User: What chemical problem does a nanobody face on this ABM domain-containing protein from Gammaproteobacteria?

Target: MNQTNTVFEILKWKSKSEVSDEQMISAVNVMVADLTTLQGFLNQTLYKDSNGFWVDVYYWETEQNAHDSNGAMADKASFKDLMGLTRA

Starting nanobody: QVQLQESGGGLVQAGGSLRLSCAASGRTISDYTMGWFRKAPGKEREFVAAIIGGGDNTYYADSVKGRFAFSRDNAKNTVYLQMNSLKPEDTAVYYCVALFGFFFGLFEAESWDYWGQGTQVTVSS

Co-folded model of the target and the binder:
């Protein structure tokens, strides 16, 4: 039957102090390559705001697709590497 | 919508242990990323721990790693934070949190969609 409307998510973080903008962008791009293999992934756009926060917008065909990505990505090296660059 | 209710807080002496529980209602949490934050007076909310949806992968703040253990019991729709070797600096209100959708930005309080009311943990010296 009909799916719900396209879902987007906005997430926000800071990198560790030693991580360059280029390094963060590269790590996100590697993770996005893995996301493109998942059911319902549509698009992603990465920003850095004036306060130094990274802001990432993710688009999915359905709410369930976005939700299922959590388990699919949890063990990926790309995700683990990205988490290692973010400030705890 | 999901509703989160923490329990298990209290007064404990330094070196002691507590187990916090967070019961969820309204939705099944097995695929949700769940977390714990804490707020001490005069401090910003601080990331404590997360357990990733769809599995048992966990992340901890450096200040609690090795002392705290996060687990999920899907049959009870509940998550637990086992807190061992407690220190006075662990004194805070502890909040159970949940994240809907694709997860990262776990360490920032603003990334988390759902928050419980909090449970007080007080560690005396």
């Amino acid at each position: 039957m009909n799916q719900t409307n396209t879902v987007f998510e906005i997430l926000k973080w800071k990198s560790k102090s030693e991580v360059s903008d280029e390094q963060m962008i590269s790590a996100v791009n590697v993770m996005v390559a893995d996301l493109t293999t998942l059911q319902g992934f549509l698009n992603q756009t990465l920003y850095k705001d004036s306060n130094g926060f990274w802001v990432d917008v993710y688009y999915w065909e359905t709410e369930q697709n976005a939700h299922d990505s959590n388990g699919a990505m949890a063990d990926k090296a790309s995700f683990k590497d990205l988490m290692g660059l973010t400030r705890a | 919508q999901v509703q989160l209710q923490e329990s298990g807080g209290g007064l404990v002496q330094a070196g002691g242990s507590l187990r916090l529980s967070c019961a969820a209602s309204g939705r099944t949490i097995s695929d949700y990323t769940m977390g714990w934050f804490r707020k001490a007076p005069g401090k910003e909310r601080e990331f404590v721990a997360a357990i990733i949806g769809g599995g048992d992968n966990t992340y901890y703040a450096d200040s609690v790693k090795g002392r705290f253990a996060f687990s999920r019991d899907n049959a009870k729709n509940t998550v637990y934070l086992q807190m061992n070797s407690l220190k006075p600096e662990d004194t805070a209100v502890y909040y159970c949190v949940a994240l809907f959708g694709f997860f990262f930005g776990l360490f920032e309080a603003e990334s988390w969609d759902y928050w419980g009311q909090g449970t007080q943990v007080t560690v005396s010296s």

Model: It must cover greasy side chains on helices and strands while accommodating the charges and backbone groups around them, which are costly to bury without partners. The structures and binding effects here are a model's computed guesses, not measurements. Numbering is sequential along each chain, without an antibody scheme. Mutations are in the nanobody, and each variant is compared with its parent, the best design so far.

User: In CDR3, L106 rests against target M83. Does L106→N strengthen, weaken or preserve binding?

Model: Preserves it, by this estimate, and the parent stays. The asparagine lies against target L11 instead, while nanobody F103 picks up M83, which may compensate.

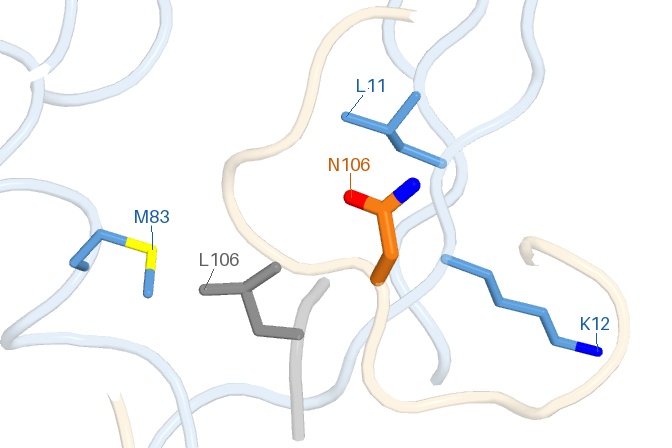
L106→N near target L11, K12 and M83, with the old side chain gray, the new one orange and target residues blue. Each close-up shows one of several predicted models, with close polar atoms joined by dashes; some don't hold up in repeat predictions, and the text doesn't count them.

User: Y59 in CDR2 touches target F79 and M83, and G101 in CDR3 makes a backbone hydrogen bond to target N70. Claim: Y59→L + G101→L binds about as well as the parent. True or false?

Model: True, as predicted, so neither is kept. L59 retains only M83, while L101 keeps the bond and reaches target E9 and E63. Gains and losses may cancel.

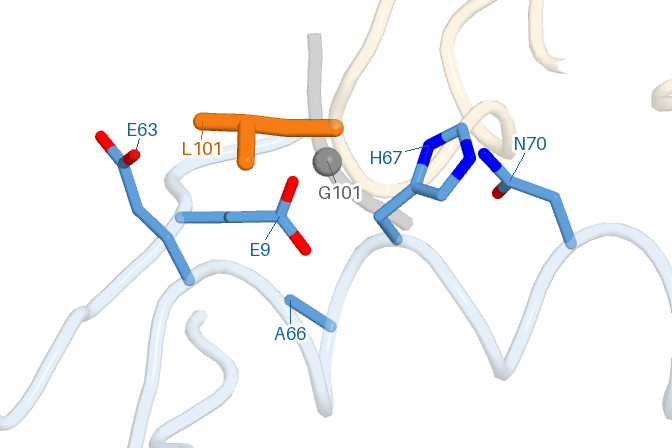
G101→L with target E9, E63, A66, H67 and N70.

User: F104 in CDR3 sits among target L11, W13, Y58, F79 and M83. What happens with F104→I?

Model: Predicted binding stays put, as does the parent. Isoleucine meets target W13, M31 and L82, suggesting that this greasy patch can accept a smaller, nonaromatic group.

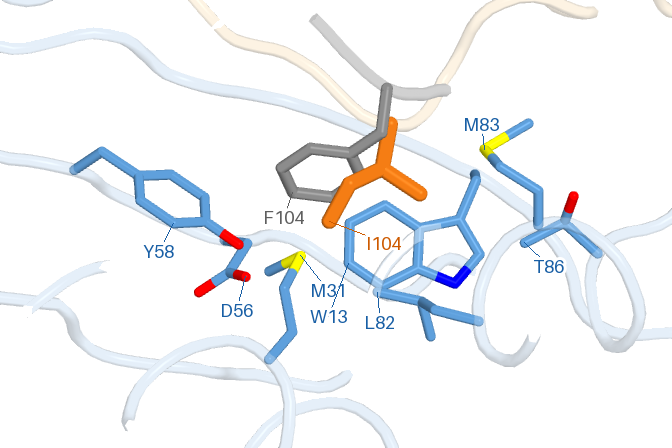
F104→I with target W13, M31, Y58, L82 and M83.

User: Also in CDR3, F100 touches target E63, and E108 touches target W13 and forms a salt bridge with R87. Verdict on F100→E + E108→F?

Model: Detrimental in the prediction, so both are dropped. The model cannot place this variant reliably. Putting an acid beside E63 and removing the salt bridge are both plausible causes.

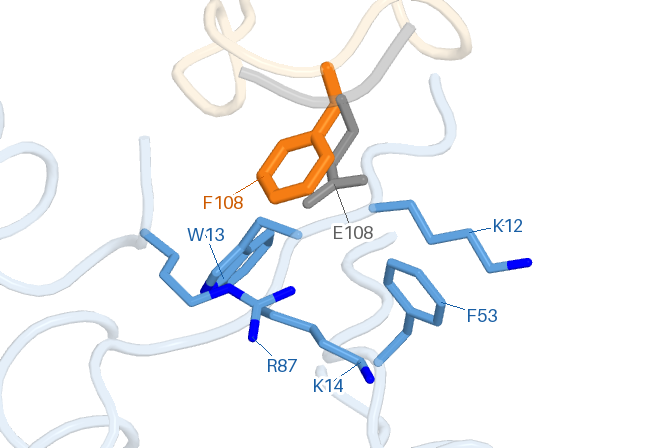
E108→F with target K12, W13, K14, F53 and R87.

User: L99 in CDR3 has no stable target contact. Does binding go down after L99→R?

Model: No, it is predicted to go up, and this becomes the parent. Arginine forms a salt bridge with target E9 and lies along L11. Its charged tip and hydrocarbon stem seem to suit these neighbors, outweighing lost CDR2 contacts with target G71 and A74.

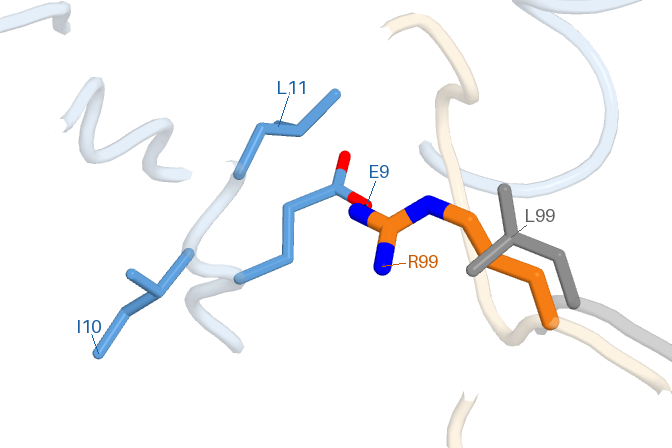
L99→R with target E9, I10 and L11.

User: S111 in CDR3 hydrogen-bonds to the backbone of target K12. What is your estimate for S111→N?

Model: It strengthens binding, by this estimate, and is carried forward. Asparagine keeps the bond and also touches target L11, while nanobody F102 gains L11 and W60. A slightly longer polar group probably fits this strand better.

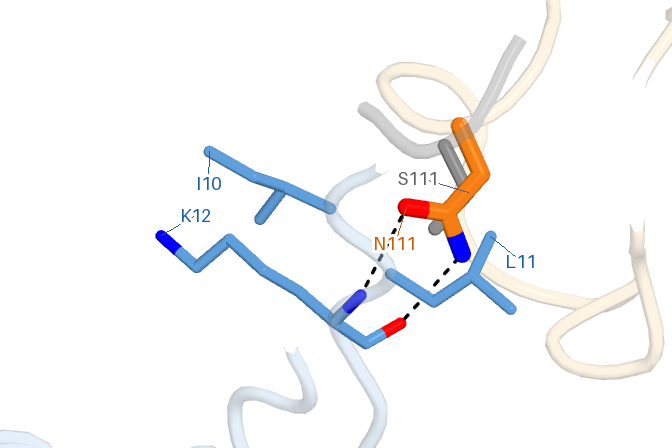
S111→N with target I10, L11 and K12.

User: G101 bonds to target N70, and N111 now holds L11 and the K12 backbone. True or false: G101→R + N111→F leaves binding about equal?

Model: False; predicted binding is far worse, and the parent stands. R101 forms salt bridges with target E9 and E63, but both original hydrogen bonds vanish, and nanobody F102 loses M31, W60 and A66. The new charge pairs apparently cannot offset a disturbed loop, though either mutation could be responsible.

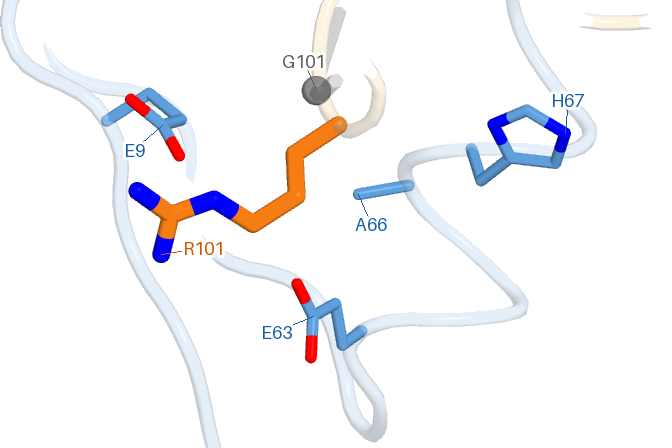
G101→R with target E9, E63, A66 and H67.

User: F107 in CDR3 lies against target T86, R87 and A88. What if I introduce F107→Y?

Model: Binding is expected to stay put, so phenylalanine remains. Tyrosine keeps those contacts and adds target M83, but its hydroxyl finds no hydrogen-bond partner on the target.

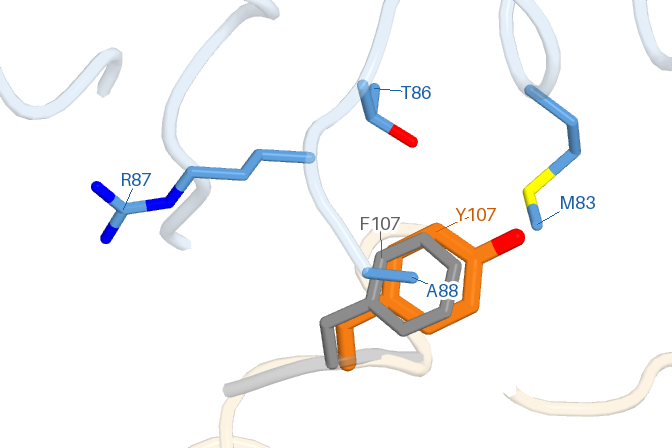
F107→Y with target M83, T86, R87 and A88.

User: G53 in CDR2 makes a backbone-to-backbone hydrogen bond with target G71. Verdict on G53→N?

Model: Detrimental, as modelled, and not kept. Asparagine bonds to target N70 and the H67 backbone, but the G71 bond goes, as does nanobody I52's contact with A74. A side chain may obstruct the loop's close approach.

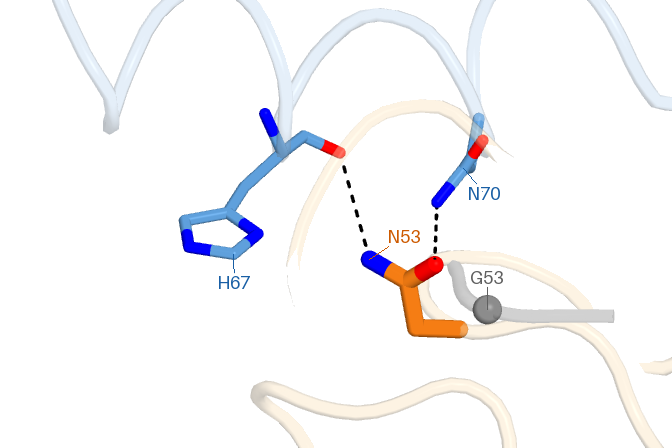
G53→N with target H67 and N70.

User: Does binding fall if that same glycine takes G53→T?

Model: Yes, the prediction falls a long way, so glycine stays. Threonine makes no lasting contact, and nanobody D31, I52 and F102 each lose one. Both substitutions suggest a tight spot or a backbone shape that favors glycine.

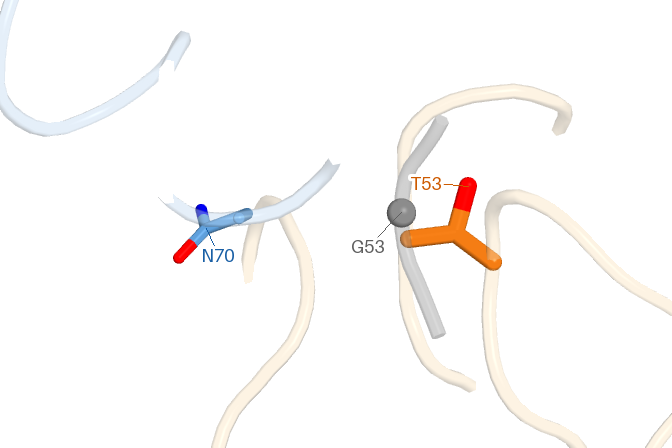
G53→T with target N70.

User: F103 in CDR3 touches target L11, and its backbone bonds to N70. Is F103→K stronger, weaker or the same?

Model: Weaker, by this estimate, and it is discarded. Lysine gains a salt bridge with target E9 but gives up both earlier contacts, and nanobody F102 loses W60. Nonpolar cover for L11 may matter more here than charge.

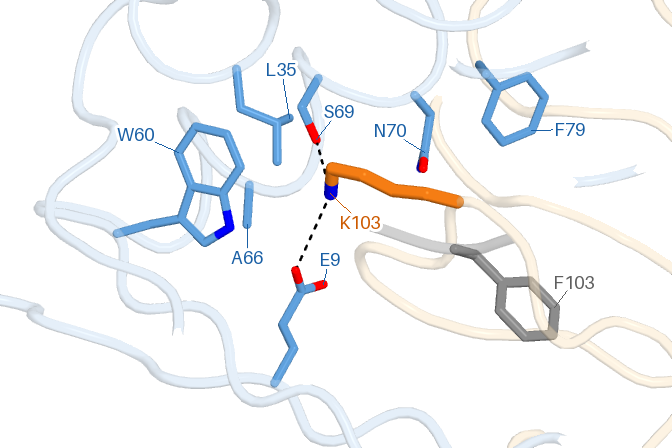
F103→K with target E9, L35, W60, N70 and F79.

User: F100 touches target E63 and H67, with a backbone bond to H67, and L106 touches M83. Claim: F100→R + L106→I binds about like the parent.

Model: False; it is predicted to bind better and becomes the parent. I106 keeps M83, while R100 only grazes target E9, E63 and H67. A positive charge near those acids may help, but the contacts explain little, and neither mutation can take sole credit.

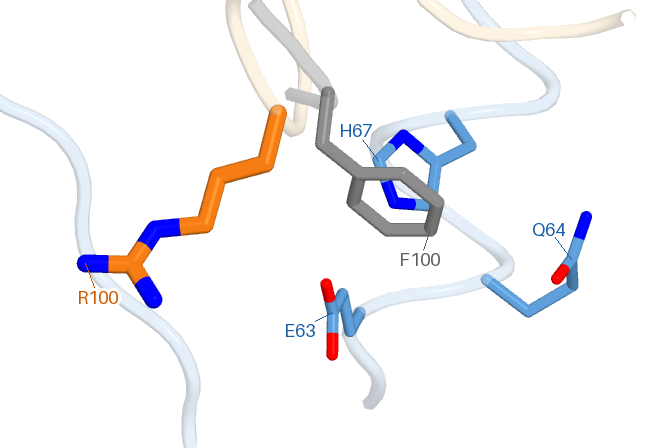
F100→R with target E63, Q64 and H67.

User: N57 in CDR2 touches target A74 and hydrogen-bonds to D75. F104 fills the patch around target W13, Y58 and F79. What happens with N57→F + F104→W?

Model: Predicted binding decreases, so both are dropped. W104 keeps most of its neighbors and hydrogen-bonds to Y58, but F57 cannot bond to D75, and CDR1 loses its packing against target H67. The lost bond or the added bulk could be the cause.

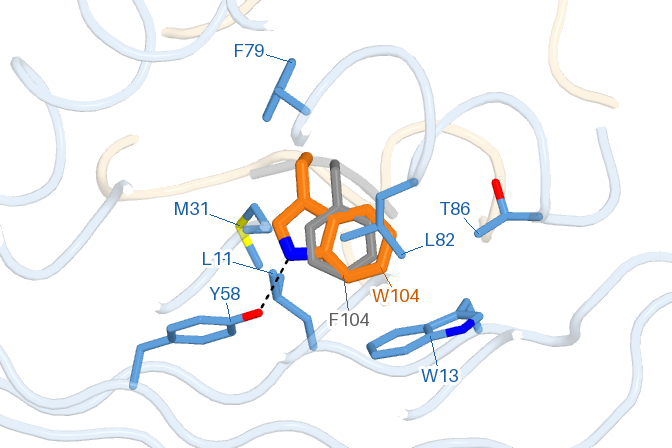
F104→W with target L11, W13, M31, Y58 and F79.

User: F107 still touches target T86, R87 and A88. Verdict on F107→Y in the current parent?

Model: Detrimental in this prediction, and not kept. Tyrosine touches the same residues, while nanobody I52 loses N70 and F102 gains S69. That hardly explains the drop, but a mutation's effect can depend on its background.

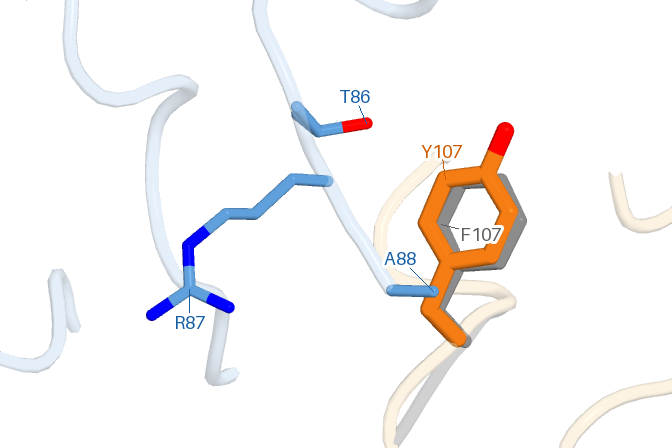
F107→Y with target T86, R87 and A88.

User: R99 touches target L11 and bonds to the I10 backbone. F102 nestles among target M31, L35, Y58, W60, M73 and F79, its backbone bonded to E9. Does R99→M + F102→W lower binding?

Model: Yes, sharply in the model, so the parent is unchanged. M99 has no stable contact. W102 stays in the pocket but loses Y58 and the E9 bond. Losing arginine's grip, crowding the pocket or both could explain it.

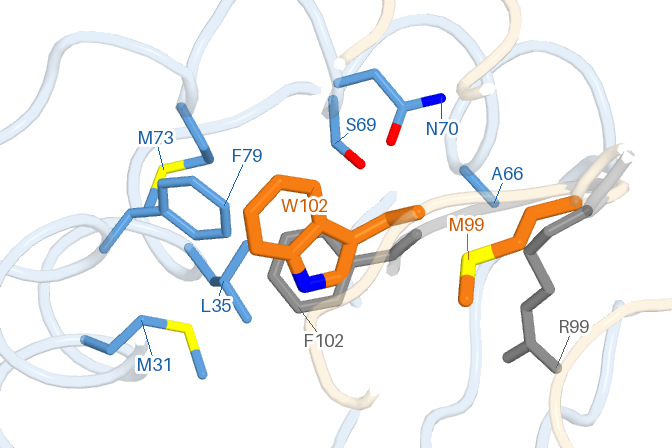
R99→M + F102→W with target M31, L35, S69, N70, M73 and F79.

User: With F102 in that pocket and N111 on target L11 and K12, what is your estimate for F102→L + N111→W?

Model: Much weaker binding, by this estimate, and neither is kept. No dependable bound arrangement emerges. Leucine may underfill the pocket, or tryptophan may disrupt the bond to the strand.

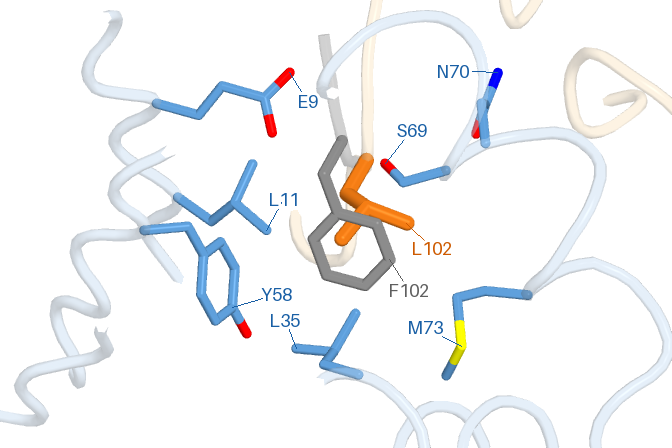
F102→L with target E9, L11, L35, Y58 and M73.

User: D31 in CDR1 touches target H67, bonds to Q64 and N70, and sits near the like-charged D68. F103 touches L11 and bonds to N70. True or false: D31→N + F103→L binds about like the parent?

Model: False; predicted binding improves, and both are kept. N31 retains N70 and bonds to the backbones of target H67 and G71, while L103 still covers L11. Nanobody T33 gains a bond to N70, and R100 a salt bridge with E9. Relieving repulsion from D68 plausibly helps, though the mutations are not tested separately.

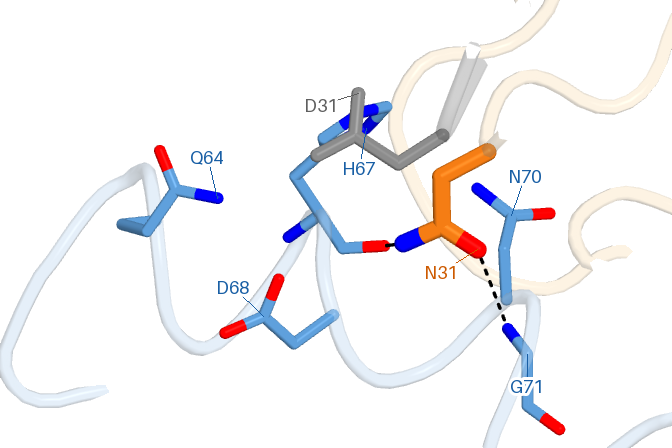
D31→N with target Q64, H67, D68, N70 and G71.

User: Which design is best overall?

Model: The one with D31→N + L99→R + F100→R + F103→L + L106→I + S111→N. It is predicted to bind far better than the start, with a confidently modelled interface.

Final nanobody: QVQLQESGGGLVQAGGSLRLSCAASGRTISNYTMGWFRKAPGKEREFVAAIIGGGDNTYYADSVKGRFAFSRDNAKNTVYLQMNSLKPEDTAVYYCVARRGFLFGIFEAENWDYWGQGTQVTVSS

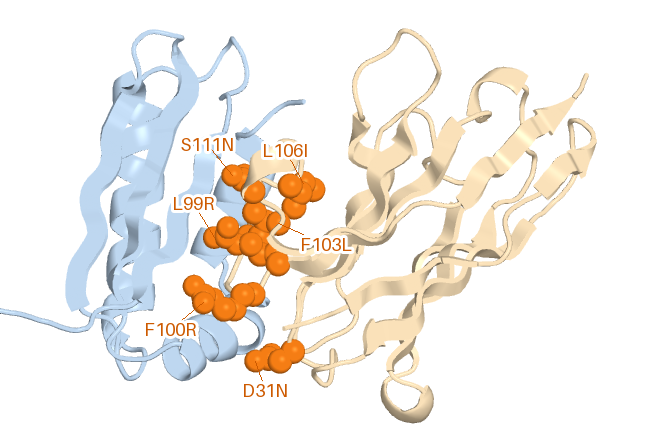
The final complex, with the target pale blue, the nanobody pale orange and changed side chains as orange spheres.

User: What does this target want from a binder?

Model: The predictions favor a hydrophobic CDR3 core with polar edges. Nanobody F102 fills the pocket around target L35, W60 and M73, F104 covers W13 and F79, a nonpolar residue at 103 covers L11, and F107 rests on T86 through A88. Positions 104 and 106 allow some variation.

At the edges, they favor arginines at nanobody 99 and 100 facing target E9 and E63, asparagine at 111 bonding to the K12 backbone, a neutral amide at 31 near D68, and glycine at 53.

They argue against side chains at 53, lysine at 103 and, in the later parent, tyrosine at 107. Less certainly, since the mutations come in pairs, they discourage resizing F102, aromatics at 111 and an acid at 100. A new salt bridge seems a poor trade when it costs core packing and backbone hydrogen bonds.